# Fitting a nanobody to a DUF6894 protein

The site on this DUF6894 family protein from Bradyrhizobium sp. LHD-71 mixes acidic side chains with greasy ones, spread over loops, strands and a helical face. A binder has to cover the nonpolar patches without stranding charged groups away from water. Here a script mutated a 125-residue nanobody, building each variant on the best so far, the working design. Every structure and outcome came from computational prediction, and none was measured in an experiment.

Target sequence: MPRYFFNVYNGTERHVDDVGEVLLGCREAWHEATISAGQSLRGLDGKLLLGSDWCMEVLDESGHKLYSLHVSATVHE

Starting nanobody: QVQLVESGGGVVQPGRSLRLSCAASGSTSNLYRTGWYRQAPGKQRELVASIRISDGYTNYADSVKGRFTISRDNSKNTMYLQMNSLKPEDTAVYYCYAVGIPGVYVPDSSSYAYWGQGTQVTVSS

The predicted pose of the binder on its target:
Amino acid sequence: MPRYFFNVYNGTERHVDDVGEVLLGCREAWHEATISAGQSLRGLDGKLLLGSDWCMEVLDESGHKLYSLHVSATVHE
Amino acid sequence: QVQLVESGGGVVQPGRSLRLSCAASGSTSNLYRTGWYRQAPGKQRELVASIRISDGYTNYADSVKGRFTISRDNSKNTMYLQMNSLKPEDTAVYYCYAVGIPGVYVPDSSSYAYWGQGTQVTVSS
């Protein structure tokens, strides 16, 4: 079964996934990304800097990016 | 810091069952997924089964589907692998593992993952 990697830039640091997760295919990898992203954002506990980007990248074993998920925060007057 | 301790390995005849346990201790609140890998002599370590902690979603290697069941005790930080209809090709060292939530910083740092010491399972007549 293929392995997928879930790298995160959380606005200040880049966290590289060097273990990965074995999943059935790219649909399952996207599902995994959406659930883990929700948990990651909740774990920031409101500390994501306004005006910064949060990004998760999903890669296959060859290092090809399959998906990117971005969350941006914007301040308006 | 997370520590993982496996138990329940042993020697059994083909067709029999074993149940492995993995007890997690330490800073377990940020764990995202836990499961089992195995490594037979001369082979690469391979996924056996995993379970997502938040909702119990499971994933199995094709070679064990329908024979192995991963589960987790809601009241304990303990995970189980029920291994039924064991075959000689299931012979391996079985490692419990856990990974943290992606992007959440872990102070001891260089890895998202924690591994147990391994427990031997031998299936032979």

Residues are numbered sequentially along each chain, with no antibody numbering scheme, and all mutations are in the nanobody.

## N59L

N59L in CDR2 was predicted to boost binding. The starting nanobody had no reliable placement on the target, whereas the new leucine settled against target L23 and L24. A nonpolar side chain probably suited this greasy patch better than an amide did. This became the working design.

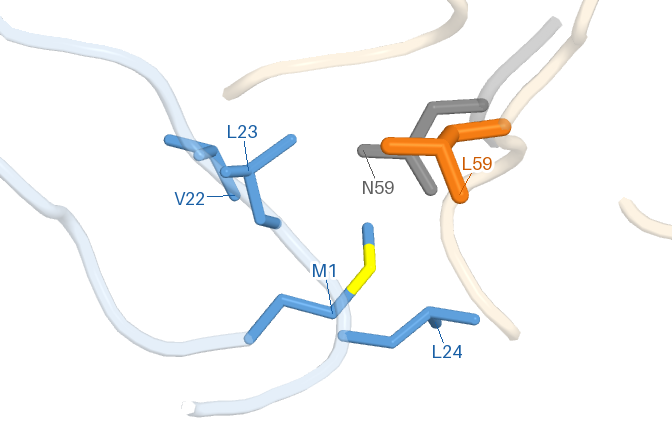
N59L near target M1, V22, L23 and L24, with the old side chain in gray, the new one in orange and target residues in blue. These views use one predicted model apiece and draw its polar contacts as dashes; the text goes by what most predictions agree on, which may be fewer bonds.

## S111L

With S111L in CDR3, computed binding went down sharply, and the nanobody could no longer be placed with confidence. The serine had made no consistent contact with the target, so lost contacts do not explain the result. S111 stayed.

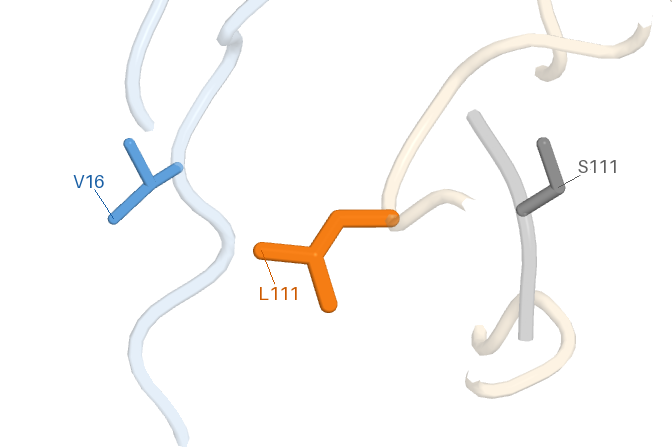
S111L, shown with target V16.

## S54Q and Y97H

Predicted affinity was lower for S54Q with Y97H, and the pose became uncertain. S54 in CDR2 had only grazed target I35 and Q39, while Y97 in CDR3 had hydrogen-bonded to target E21. The shorter histidine may have missed that carboxylate, though either mutation could have been responsible. Neither was kept.

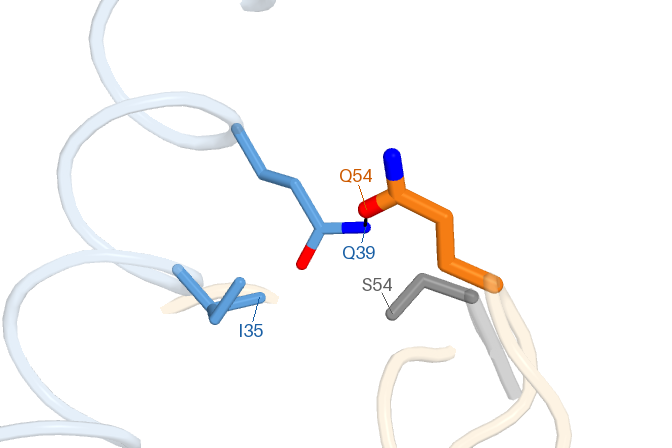
S54Q, shown with target I35 and Q39.

## R33Q and G103H

Combining R33Q and G103H made the modelled interface deteriorate badly, leaving no dependable pose. R33 in CDR1 had formed salt bridges with target E21 and E32, which neutral glutamine cannot do. G103 in CDR3 had hydrogen-bonded through its backbone to target H15, an arrangement that a side chain might disturb. Both were discarded.

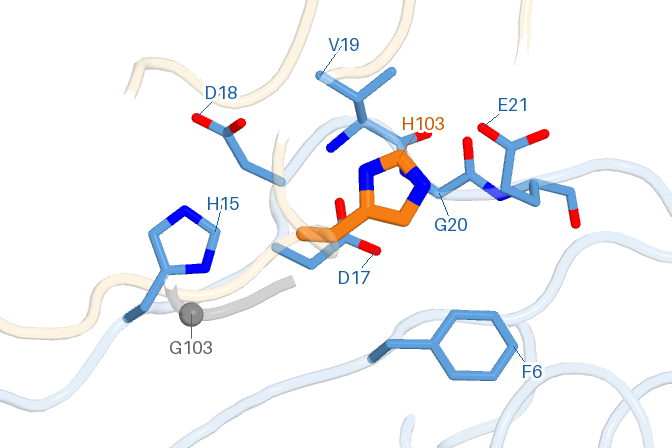
G103H laid onto the earlier design's pose, with target F6, H15 and D17 through E21.

## P102Q and G103Y

P102Q with G103Y was predicted to diminish binding greatly, and was dropped. P102 had rested against target F6, S36 and M56, with a backbone hydrogen bond to target S40. Replacing a rigid proline and a flexible glycine together may have reshaped CDR3, but the variant's placement was too uncertain to tell.

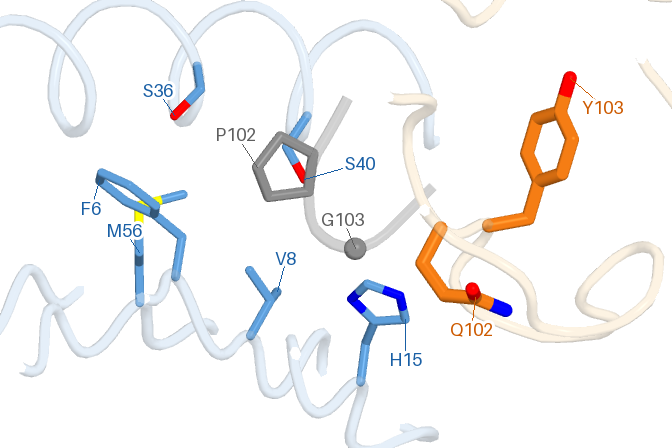
P102Q and G103Y laid onto the earlier design's pose, with target F6, V8, H15, S36, S40 and M56.

## L59G and P102Q

Computed binding fell steeply with L59G and P102Q, and no trustworthy pose remained. Glycine left no side chain to cover target L23 and L24, while glutamine put a polar group where proline had met target F6 and M56. Either loss could have mattered, and the working design stood.

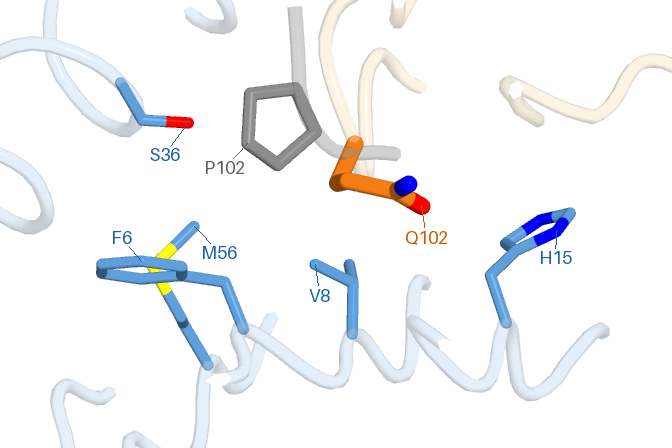
P102Q, shown with target F6, V8, H15, S36 and M56.

## Y32F and D55S

For Y32F with D55S, predicted affinity was lower and the pose was unresolved. The nanobody's Y32 in CDR1 had lain along target E32, I35, S36 and Q39, hydrogen-bonding to the glutamate. D55 in CDR2 had merely brushed target I35. The effects of removing the hydroxyl and the charge could not be separated, and the pair was set aside.

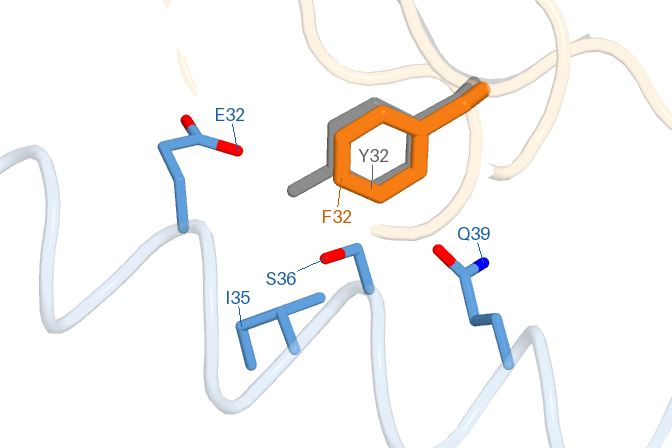
Y32F, shown with target E32, I35, S36 and Q39.

## R33N and V99Y

The modelled interface deteriorated under R33N and V99Y, losing its defined pose. Asparagine lacked the charge that had paired R33 with target E21 and E32. V99 in CDR3 had only skimmed target E21, and a bulky tyrosine may have fitted poorly there. Neither was carried forward.

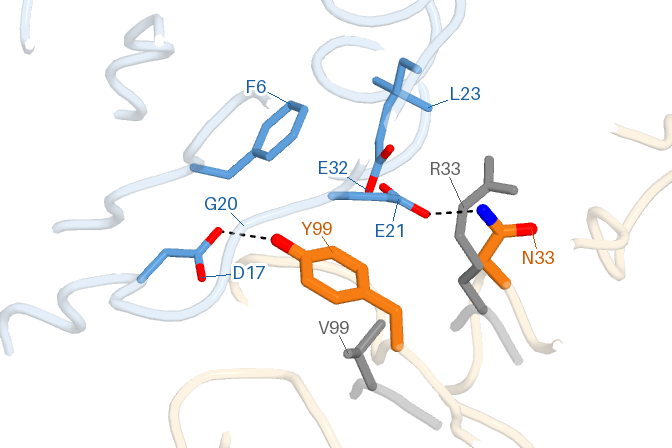
V99Y and R33N, shown with target F6, D17, G20, E21, L23 and E32.

## R33K

R33K alone was predicted to diminish binding, and it left the placement in doubt. Lysine kept the positive charge, so charge alone was apparently not enough. Arginine's longer reach and broad guanidinium group probably served better for spanning target E21 and E32. R33 stayed.

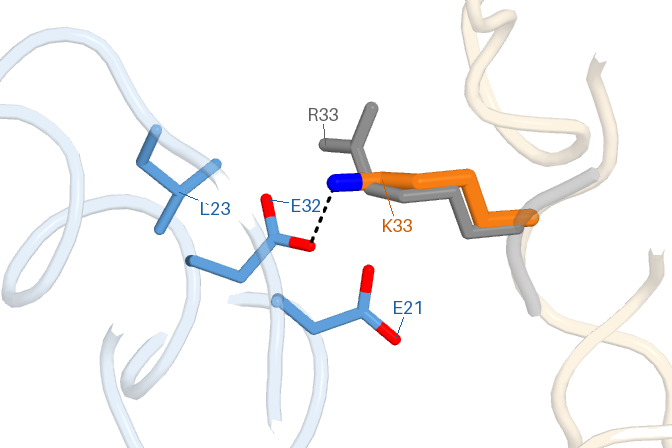
R33K, shown with target E21, L23 and E32.

## L59N and Y105I

Predicted affinity was far lower with L59N and Y105I. Restoring asparagine removed the leucine that had covered target L23 and L24, and the pose was uncertain again, as at the start. Y105 in CDR3 had made only glancing contact with target E13, so the reversion was the likelier cause. Both were rejected.

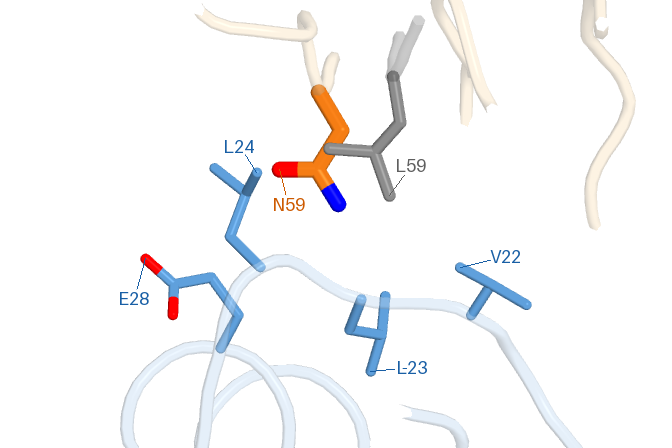
L59N, shown with target V22, L23, L24 and E28.

## D55S and L59I

D55S with L59I sent computed binding sharply down, with no reliable pose, and was discarded. Isoleucine is as greasy as leucine but branches nearer the backbone, so it may have fitted target L23 and L24 less well. However, D55, at the fringe near target I35, had changed too, so shape was only one possible explanation.

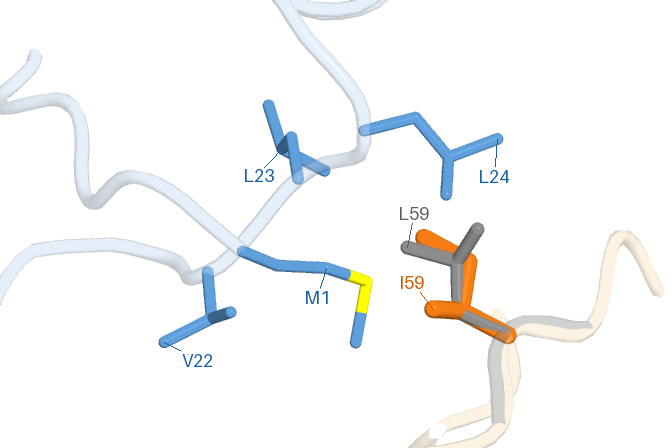
L59I laid onto the earlier design's pose, with target M1, V22, L23 and L24.

## Y32F and R33S

With Y32F and R33S, the modelled interface deteriorated severely and the nanobody had no settled position. Together they removed the tyrosine hydroxyl and the arginine charge, both plausible supports for target E32, along with the salt bridge to target E21. The result echoed the other R33 replacements, and the pair was dropped.

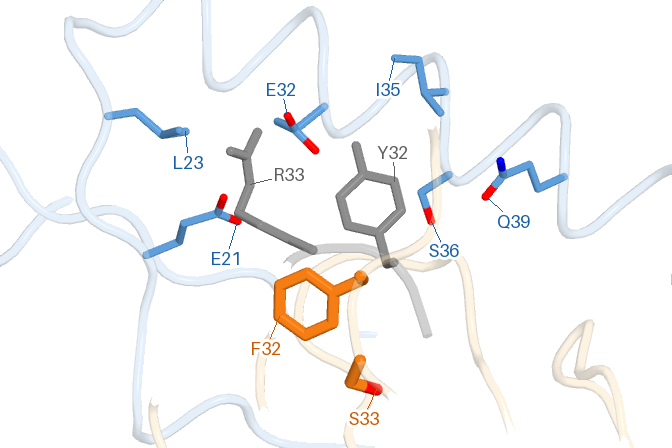
Y32F and R33S, shown with target E21, L23, E32, I35, S36 and Q39.

## V99R and Y112F

Computed binding went up with V99R and Y112F, both in CDR3. Where valine had scarcely reached target E21, arginine formed salt bridges with target D17 and E21 and lay against target G20, hydrogen-bonding to its backbone. F112 kept the tyrosine's contact with target H15 and extended it to V16 and D17. Both changes looked suited to this acidic loop, and both entered the working design.

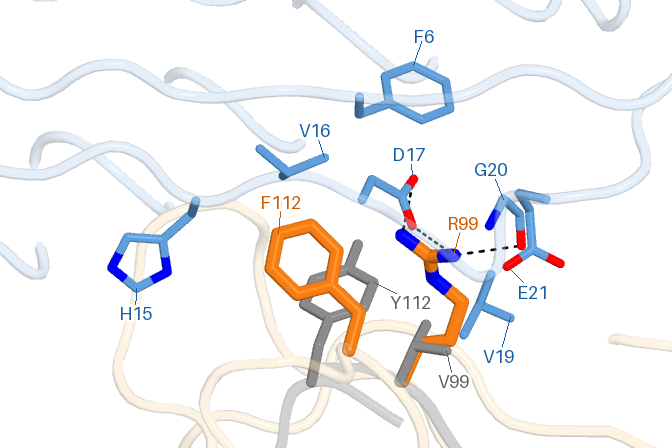
Y112F and V99R, shown with target F6, H15, V16, D17, V19, G20 and E21.

## Y32F and Y105Q

Y32F with Y105Q was predicted to boost binding. Phenylalanine gave up the tyrosine's hydrogen bonds to target E32 but still lay against target E32, I35, S36 and Q39. Q105 packed against target H15, whereas Y105 had lacked a steady partner in the working design.

Y32F had appeared earlier in unfavorable pairs, with different companions and a different background. Its hydroxyl was evidently dispensable here, though neither mutation could be credited alone. Both were kept.

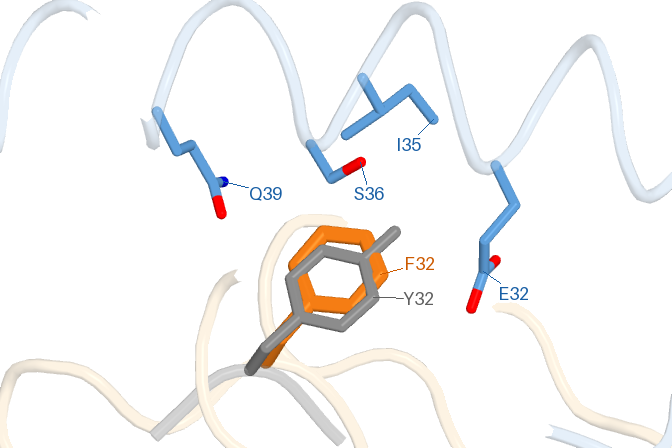
Y32F, shown with target E32, I35, S36 and Q39.

## R99E and F112L

R99E with F112L was predicted to diminish binding drastically. Glutamate replaced the arginine's salt bridge to target D17 with a negative charge close to target D17 and E21, probably repelling both. L112 touched target D17 and D18 but lost H15 and V16. Elsewhere, the nanobody's R33 regained a salt bridge to target E21, while Y97 stopped packing against it. The variant was rejected.

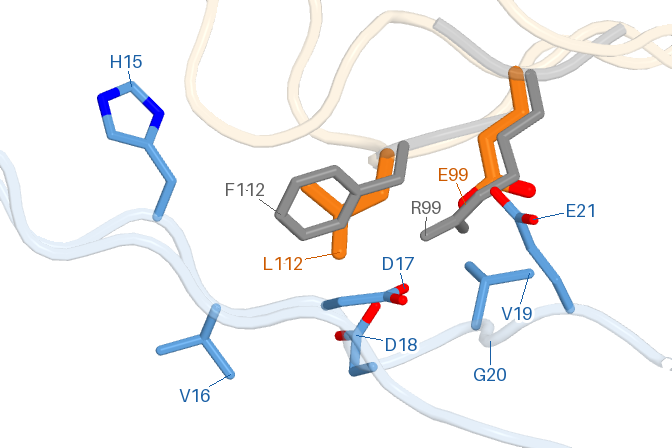
R99E and F112L, shown with target H15 through E21.

## R99V

Predicted affinity was lower when R99V alone restored the valine. The salt bridge to target D17 and the hydrogen bond to target G20 vanished, leaving a faint touch on target E21. Again R33 paired with that glutamate and Y97 lost its packing there. This single reversion showed that the arginine contributed to the prediction in its own right, and R99 stayed.

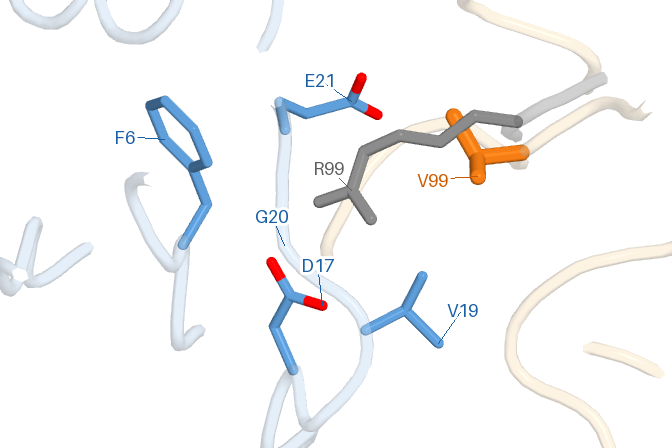
R99V, shown with target F6, D17, V19, G20 and E21.

## R52Y and S110Y

The modelled interface deteriorated sharply with R52Y and S110Y. In CDR2, tyrosine still met target I35 but traded the arginine's salt bridge to target E32 for a hydrogen bond. In CDR3, Y110 found no stable partner, where serine had grazed target D18.

Although R33 gained a salt bridge to target E21, the nanobody's Y97, R99 and P102 lost packing against target E21, G20 and F6, respectively, suggesting a wider shift in the fit. Neither mutation was kept.

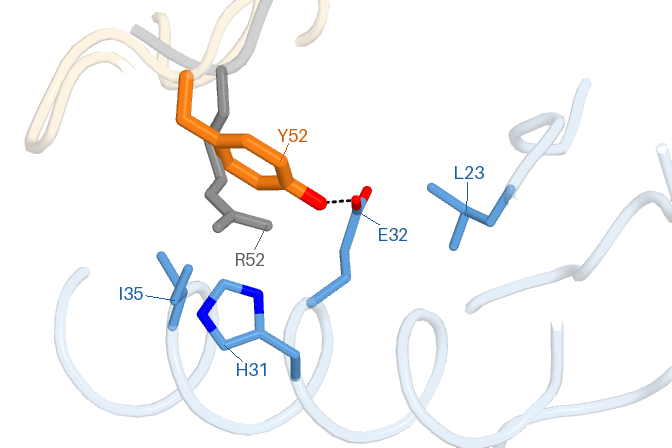
R52Y, shown with target L23, H31, E32 and I35.

## D55V and F112L

Computed binding went down for D55V with F112L. V55 lost the aspartate's marginal contact with target I35, and L112 reached only target D17, where phenylalanine had also covered H15 and V16. The smaller footprint was a plausible cause, though it was not tested alone. The working design was unchanged.

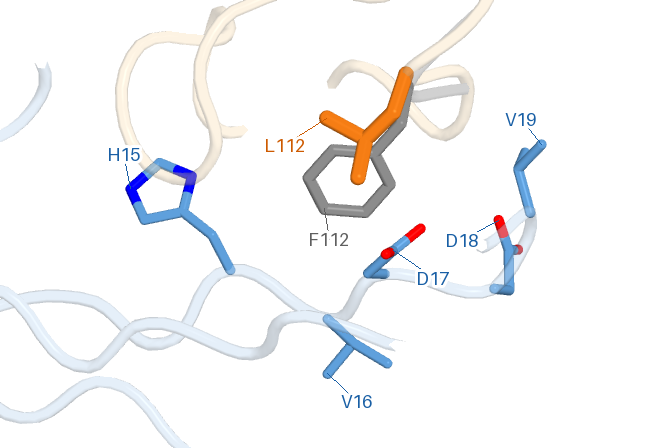
F112L, shown with target H15 through V19.

## What this target wants from a binder

The best design carried Y32F, N59L, V99R, Y105Q and Y112F. Its predicted affinity was far higher than that of the start, although confidence in the modelled interface was only moderate.

Final nanobody: QVQLVESGGGVVQPGRSLRLSCAASGSTSNLFRTGWYRQAPGKQRELVASIRISDGYTLYADSVKGRFTISRDNSKNTMYLQMNSLKPEDTAVYYCYARGIPGVQVPDSSSFAYWGQGTQVTVSS

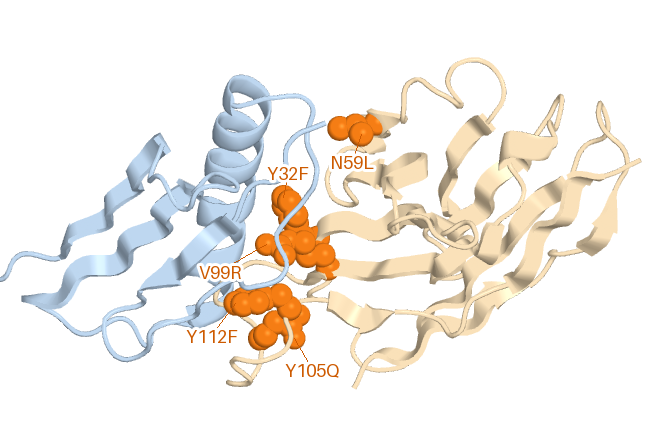
The final complex, with the target in pale blue, the nanobody in pale orange and side chains that differ from the start as orange spheres.

The predictions favored arginines facing the target's acids: nanobody R99 at target D17, and R33 and R52 at target E32. Single mutations supported R33 and R99, while the evidence for R52 came from a pair. The nanobody's Y97 added a hydrogen bond to target E21.

Around those charges, the models favored close packing. Leucine at nanobody position 59, also supported by a single mutation, covered target M1, L23 and L24. An aromatic ring at position 32 lay along the target helix, another at 112 covered target H15 to D17, and Q105 met target H15. In CDR3, P102 rested on target F6 and S36, with I101 and V104 against target S40. From the framework, Y37 hydrogen-bonded to target R3 and L47 packed against target V22.

The predictions argued against an acid or a return to valine at nanobody position 99, replacing R33 even with lysine, and leucine at 111. More tentatively, because these mutations came in pairs, they disfavored giving up L59, swapping F112 for leucine, or disturbing P102 and G103.